Engineer: The target is arsenate reductase from Alphaproteobacteria: MDNIKIYHNPKCSKSREALKLLNNKGLTIDIVLYMVNRLTYNDLKLILNKLNITPNELIRKNEKKYKELISIKNNPTDDDLINFMIDHPNLIQRPIVEIDGKIVVARPPEKILDLIKSNMSP

The starting nanobody, numbered sequentially, is: QVQLQESGGGLVQAGGSLRLSCAASGTTSGIIAMGWYRQAPGKERELVAGIILGDETIYADSVKSRFTISRDNAKNTVYLQMNSLKPEDTAVYYCAAKSVSSLTSYYWGQGTQVTVSS

Predicted starting complex, target first:
């Protein structure tokens, strides 16, 4: 089982920075290109559960597509937001990084280092 | 399994310097952090300095500017250069390593004594 996973968008500078931080000799990185191979509803539910956040906290609200969708459907439910992210994967905050079952939205990318640092206490 | 071997401890007068070394052996490919912890008698073990992914370094406030951590990747060895030593730096210094396989556990060295006399 891979111990490092990144949900990666190559067009995103923060996503590229995160991958660069993870690039270290001897480490195996499972790179998930979710813009090409769409995440399922169950994939997103699992990600949300591991992150311990709501769909409202995961979805990118500054995107034109998000503003369009909420203008059509006022007060979307959690299920609606998950479906928005399935249909429009650019709405998912990125990158998402998982190390040894610990998961973060690495925005800024330094949150990866913070995850490691926070686990360095005796 | 990862094994850590410290060296370089000893007795030194205040204001002096020591350089600690920690060589890692065994299955080292998954190491994502290495560093130094210290424990004085009657006190909790505390992080002194660490080096993690991206060559990012971490220092306890009490040792900043005086201590420098570095790494020799070819030898799987980390170093702690300790300058301007104070009696308060007296402790057993432990090398520690963390593998990607477990963020919650550490590999520990046996420890090396550093004693700073006034």
């Amino acid at each position: 089982m891979d111990n490092i996973k990144i949900y990666h968008n190559p067009k995103c500078s923060k996503s590229r920075e995160a991958l660069k931080l993870l690039n270290n000799k001897g480490l195996t990185i499972d790179i998930v290109l979710y813009m090409v191979n769409r995440l399922t509803y169950n994939d997103l539910k699992l990600i949300l559960n591991k992150l311990n956040i709501t769909p409202n906290e995961l979805i990118r609200k500054n995107e034109k597509k998000y503003k369009e969708l909420i203008s059509i459907k006022n007060n979307p439910t959690d299920d609606d937001l998950i479906n928005f992210m399935i249909d429009h994967p650019n709405l998912i905050q990125r990158p998402i990084v998982e190390i040894d079952g610990k998961i973060v939205v690495a925005r800024p990318p330094e949150k990866i280092l913070d995850l490691i640092k926070s686990n360095m206490s005796p | 399994q990862v094994q850590l071997q410290e060296s370089g401890g000893g007795l030194v007068q205040a204001g002096g310097s020591l350089r600690l070394s920690c060589a890692a052996s065994g299955t080292t490919s998954g190491i994502i952090a290495m560093g130094w912890y210290r424990q004085a008698p009657g006190k909790e073990r505390e992080l002194v300095a660490g080096i993690i992914l991206g060559d990012e370094t971490i220092y306890a406030d009490s040792v900043k500017s005086r201590f420098t951590i570095s790494r020799d990747n070819a030898k799987n060895t980390v170093y702690l250069q300790m300058n301007s030593l104070k009696p308060e730096d007296t402790a057993v210094y432990y090398c520690a390593a963390k593998s990607v396989s477990s963020l919650t556990s550490y590999y520990w060295g046996q420890g090396t004594q550093v004693t700073v006399s006034s």

Analyst: All structures and outcomes here are a model's predictions, unverified by measurement.

Engineer: Binder Ile32, in CDR1, rests against target Leu27 and Ile116. Is predicted binding diminished in the I32R mutant?

Analyst: Yes, greatly, and no reliable complex emerges. A long, charged arginine probably cannot settle among these hydrophobic side chains. The starting design remains our template, the best so far.

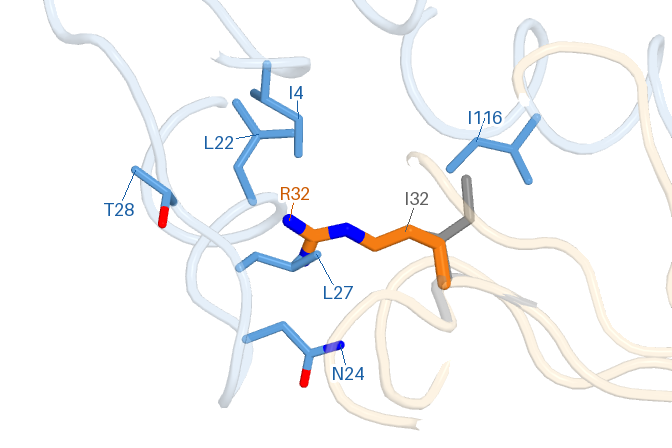
I32R overlaid on the earlier pose, old side chain gray and new orange, with target Ile4, Leu22, Asn24, Leu27, Thr28 and Ile116 blue. In every panel, a dashed line is a polar contact in that particular model; the description keeps to bonds found in a majority of the models.

Engineer: Binder Ser102, in CDR3, grazes target Asp100. Is modelled binding better after S102P, or not?

Analyst: Better, yes, so this becomes the template. Proline also just grazes Asp100, but binder Gly30 gains a backbone hydrogen bond with target Gly26, and binder Ile32 shifts from target Leu27 to Ile99. Proline may help by stiffening the loop.

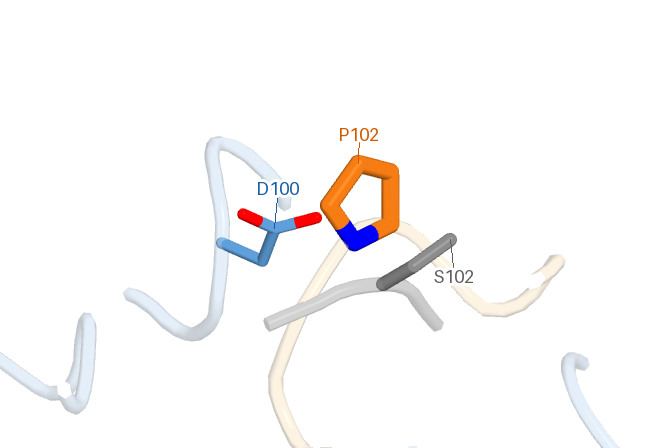
S102P beside target Asp100.

Engineer: In CDR2, binder Leu53 touches target Leu21, Leu22, Asn24 and Ile116, and binder Glu56 touches target Leu113. Is L53Y+E56L predicted to bind more tightly or more loosely than the template?

Analyst: Far more loosely, with no dependable placement. Tyrosine may be too bulky, but this pair cannot separate the two effects.

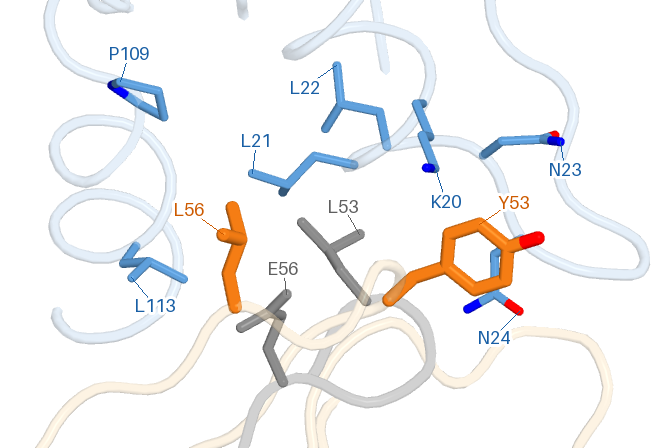
L53Y+E56L near target Leu21, Leu22, Asn24 and Leu113.

Engineer: Binder Leu103, in CDR3, lies against target Lys102 and Asn119. Does L103H diminish expected binding?

Analyst: Yes, sharply. Histidine holds no lasting contact. Binder Lys98 gains a salt bridge to target Asp100 but loses its hydrogen bond to Asn119 and its contact with Met120. A polar ring seems a poor substitute for leucine's packing.

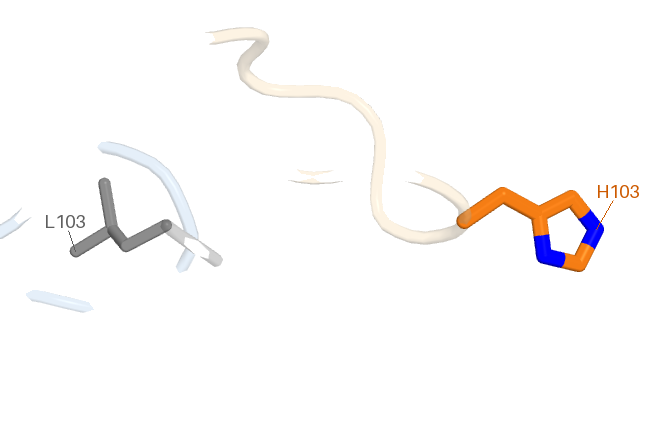
L103H, with the old binder overlaid on the new pose and no target residue close enough to draw.

Engineer: Binder Glu56 leans on target Leu113. Is computed binding better after E56M, or not?

Analyst: No, much worse. Methionine keeps Leu113 and adds target Leu21, while binder Leu53 loses target Asn24. These contacts hardly explain the drop; losing a negative charge near target Lys117 may matter.

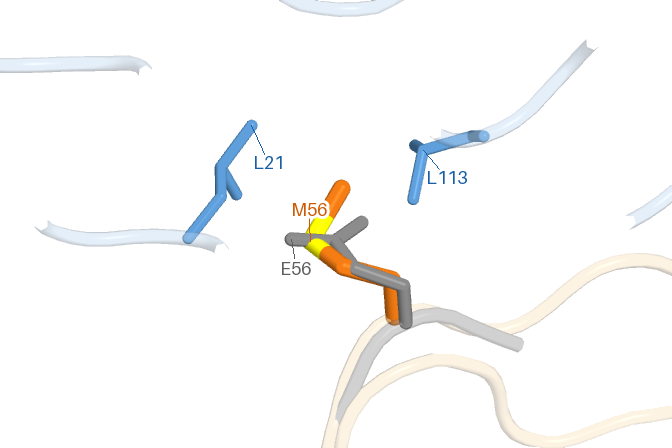
E56M beside target Leu21 and Leu113.

Engineer: Binder Ile58, in CDR2, meets Lys117 on a target helix. Does I58E tighten or loosen predicted binding?

Analyst: It loosens it, despite a new salt bridge to Lys117. The binder's Gly30 hydrogen bond and Leu53 contact with target Asn24 disappear. The charge pair may not repay the cost of stripping water from glutamate.

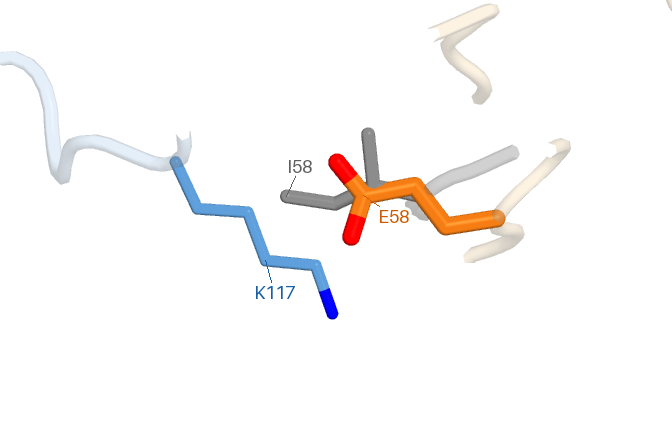
I58E beside target Lys117.

Engineer: At that same position against target Lys117, is modelled binding diminished by I58R?

Analyst: Yes, severely, with no credible bound arrangement. Repulsion between arginine and the target lysine is a plausible contributor.

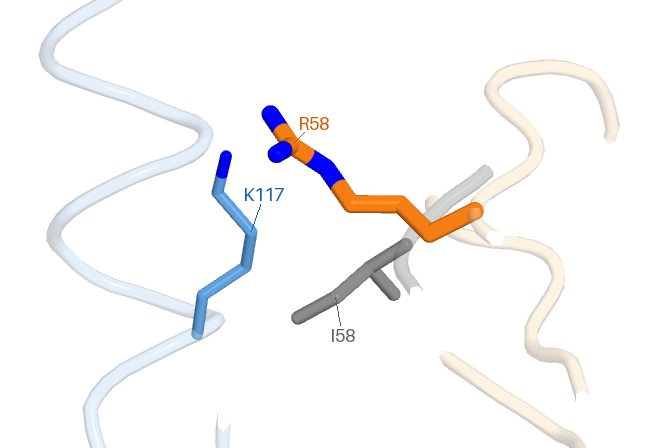
I58R near target Lys117.

Engineer: Binder Ile52, in CDR2, contacts target Leu113, Ile116, Lys117 and Met120. Is predicted binding better after I52M, or not?

Analyst: No, far worse. Methionine keeps all but Leu113, and binder Gly30 loses its hydrogen bond. Branched isoleucine probably fits this helical face better than a flexible chain does.

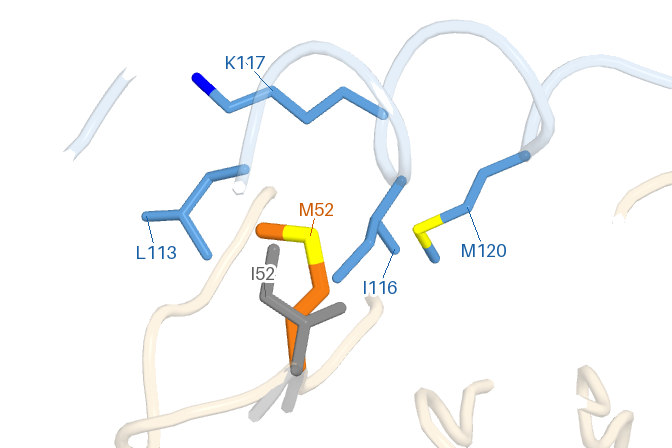
I52M among target Leu113, Ile116, Lys117 and Met120.

Engineer: I58A shortens the binder side chain touching target Lys117. Is binding expected to be tighter or looser?

Analyst: Much looser, and the placement is uncertain. Alanine adds no charge, which suggests that isoleucine's bulk matters too.

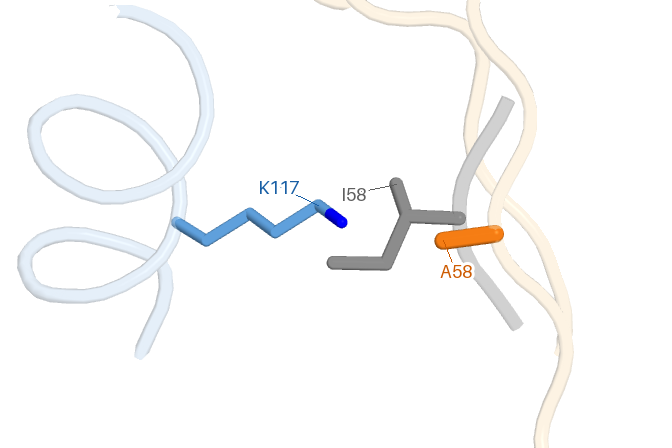
I58A near target Lys117.

Engineer: Binder Tyr106, in CDR3, touches target Met120 and hydrogen-bonds to the backbone of Asn119 and Met120. Is computed binding diminished in the Y106F mutant?

Analyst: No, it is enhanced, and Y106F joins the template. Phenylalanine gives up those bonds but lies along target Met120, Ser121 and Pro122, and binder Trp108 also reaches Pro122. Removing the hydroxyl may let the ring sit closer to the target's tail.

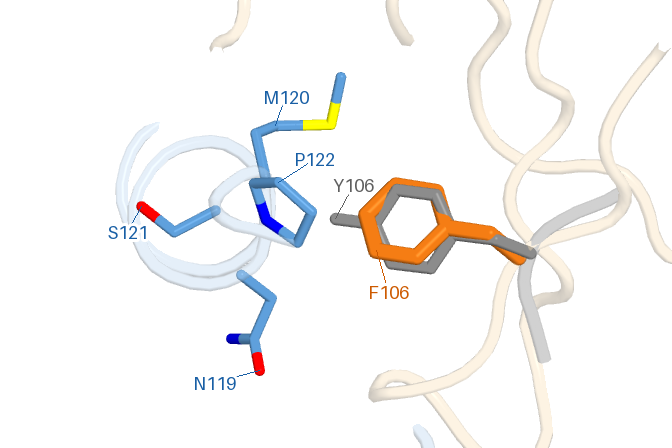
Y106F beside target Asn119, Met120, Ser121 and Pro122.

Engineer: Binder Pro102 only brushes target Asp100. Is predicted binding better after the reversal P102S, or not?

Analyst: Not better; about the same, so proline stays. Serine brushes Asp100 too. Binder Gly30 loses its hydrogen bond, while binder Leu103 gains target Leu115. Neither proline nor that bond seems essential in this background.

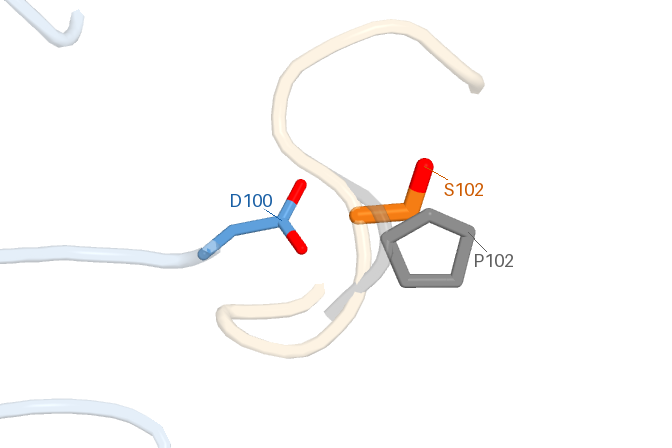
P102S beside target Asp100.

Engineer: Binder Ala33, in CDR1, touches target Met120. Does A33P bind more tightly or more loosely in the model?

Analyst: Far more loosely, with no trustworthy complex. Proline removes a backbone hydrogen-bond donor and may distort the neighbouring strand.

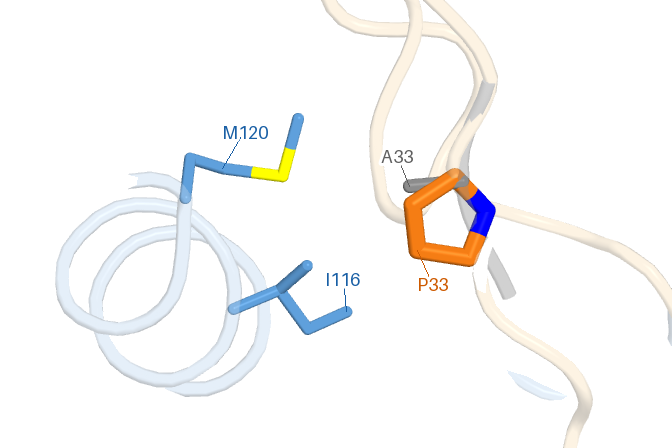
A33P overlaid on the earlier pose, near target Ile116 and Met120.

Engineer: Binder Glu56 now touches target Leu113 and forms a salt bridge with target Lys117, which binder Ile58 also contacts. Does E56L+I58L diminish expected binding?

Analyst: Yes, it does. Binder Leu56 keeps Leu113 and binder Leu58 keeps Lys117, but the salt bridge goes, and binder Ile52 loses Leu113. Lost charge, altered branching or both could be responsible.

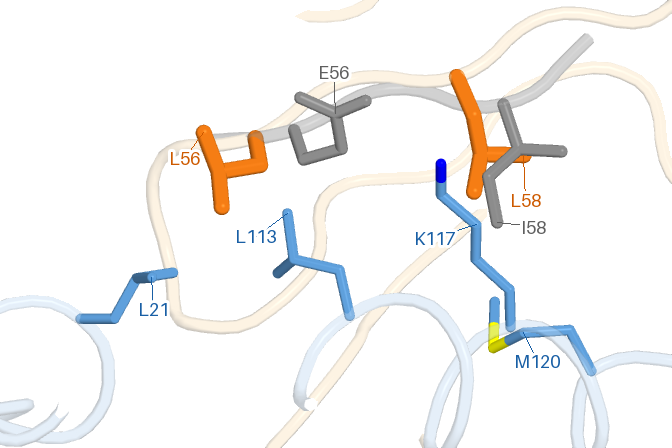
E56L+I58L near target Leu21, Leu113, Lys117 and Met120.

Engineer: Binder Thr57 in CDR2 and Ser99 in CDR3 make no consistent target contact. Is modelled binding better after T57L+S99L, or not?

Analyst: Better, yes, and both replacements enter the template. Neither leucine steadily touches the target. Binder Leu53 trades packing against target Asn24 for a backbone hydrogen bond to it, while some CDR2 packing on target Leu113 and Lys117 is lost. The benefit may come through loop shape, and neither replacement can be credited alone.

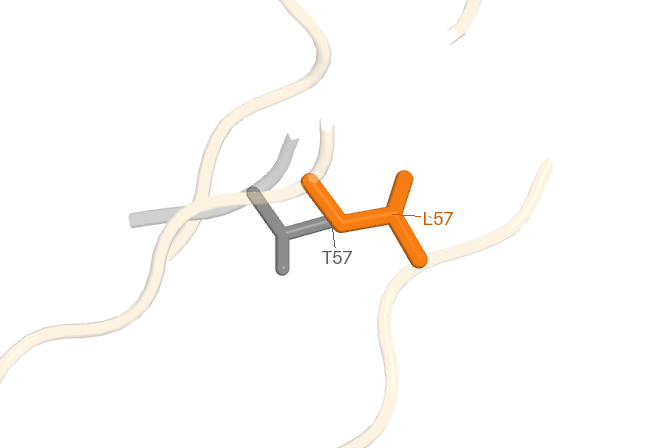
T57L, with no target residue close enough to draw.

Engineer: A33W enlarges the binder alanine beside target Met120. Is predicted binding tighter or looser?

Analyst: Much looser. Tryptophan still touches Met120, but binder Phe106 loses target Ser121 and Pro122. The large ring probably displaces the tail.

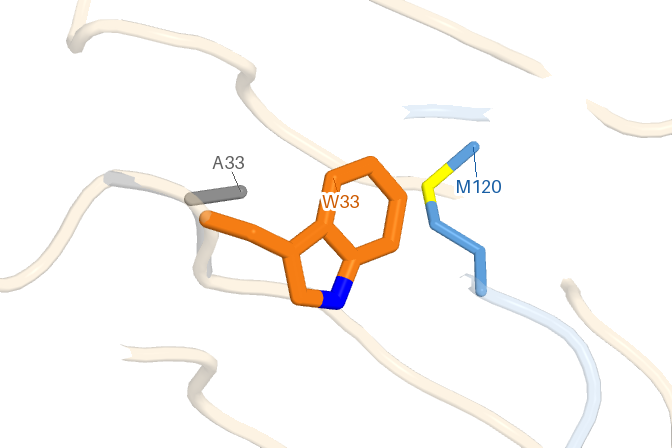
A33W beside target Met120.

Engineer: In CDR3, binder Ser101 touches target Asn3 and hydrogen-bonds to Asp100. Binder Leu103 contacts target Ile99, Asp100, Lys102 and Asn119, its backbone also bonding to Asp100. Is computed binding diminished by S101T+L103M?

Analyst: Yes, diminished. Methionine preserves leucine's contacts, while threonine bonds to Asn3 instead of Asp100. That switch or methionine's flexibility could be the cost.

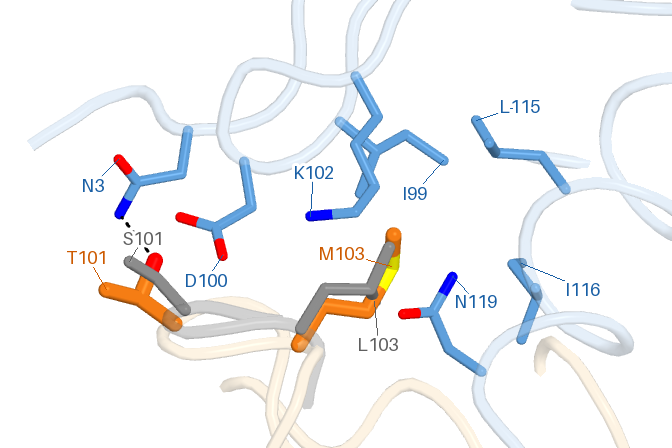
S101T+L103M near target Asn3, Ile99, Asp100, Lys102 and Asn119.

Engineer: Binder Leu53 sits against target Leu22 and Ile116, its backbone bonded to Asn24. Is expected binding better after L53Y alone, or not?

Analyst: No, far worse, again without a reliable placement. Tyrosine is damaging even without E56L, probably because it crowds the space between the target helices.

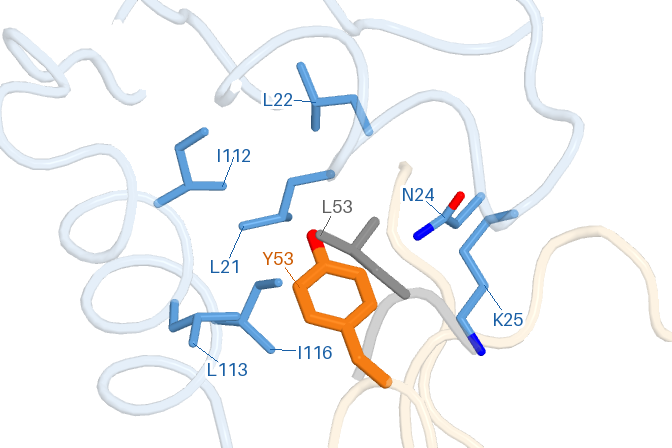
L53Y near target Leu21, Leu22, Asn24 and Ile116.

Engineer: Binder Ser29, in CDR1, skims target Gly26, and binder Leu103 contacts target Ile99, Asp100, Lys102 and Asn119. Does S29Q+L103H tighten or loosen modelled binding?

Analyst: It loosens it greatly. Glutamine hydrogen-bonds to the Gly26 backbone, but binder Gly30 loses its own bond there, and histidine again finds no stable partner. Given its earlier result alone, L103H is the likelier cause.

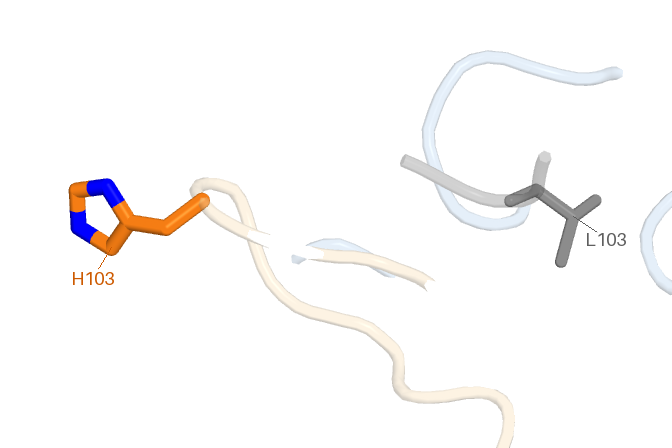
L103H, with the old binder overlaid on the new pose and no target residue within drawing range.

Engineer: Binder Leu57 has no steady partner, while binder Val100, in CDR3, nestles against target Ile4 and Leu27. Is predicted binding diminished in the L57I+V100G mutant?

Analyst: Yes, greatly. Isoleucine likewise makes no steady contact, and glycine merely grazes target Ile99 and Asp100. Lost valine packing and a floppier loop are likely reasons, though L57I may contribute.

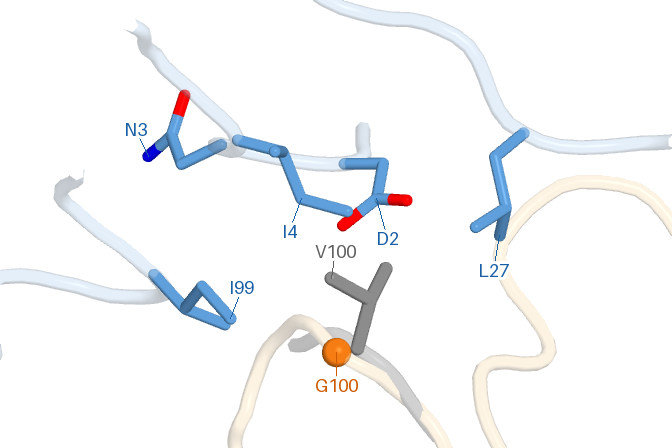
V100G near target Asp2, Asn3, Ile4, Leu27 and Ile99.

Engineer: Which design is best overall?

Analyst: The one carrying T57L+S99L+S102P+Y106F, predicted to bind far better than the start, with a confidently modelled interface: QVQLQESGGGLVQAGGSLRLSCAASGTTSGIIAMGWYRQAPGKERELVAGIILGDELIYADSVKSRFTISRDNAKNTVYLQMNSLKPEDTAVYYCAAKLVSPLTSFYWGQGTQVTVSS

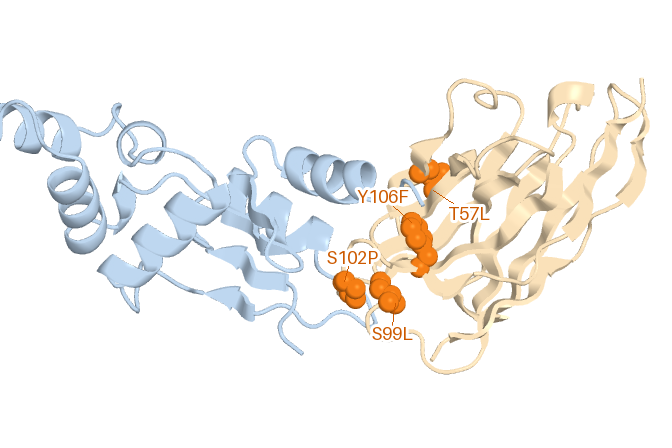
The final complex, target pale blue and binder pale orange, with side chains changed from the start as orange spheres.

Engineer: What does this target want from a binder?

Analyst: The predictions favor closely fitted aliphatic side chains. Binder Ile32, Ile52, Leu53 and Ile58 cover the surface around target Ile116 and Lys117. Binder Val100 meets target Ile4 and Leu27, and binder Leu103 lies between target Ile99, Lys102 and Asn119.

Along the target's tail, from Met120 to Pro122, they favor a small alanine at binder position 33 and phenylalanine over tyrosine at 106, supported by framework Tyr37, Arg45, Leu47 and Trp108. Binder Lys98 and Ser101 supply hydrogen bonds, and glutamate is preferred at 56, although its salt bridge comes and goes. The binder's leucines at 57 and 99 appear to help indirectly when introduced together, while proline's benefit at 102 depends on the background.

The predictions disfavor charge at binder positions 32 and 58, large rings at 33 and 53, proline at 33, methionine at 52 and 56, histidine at 103, and trimming the side chain at 58 or, probably, 100. An added salt bridge or hydrogen bond is no assurance of better predicted binding when the surrounding fit suffers.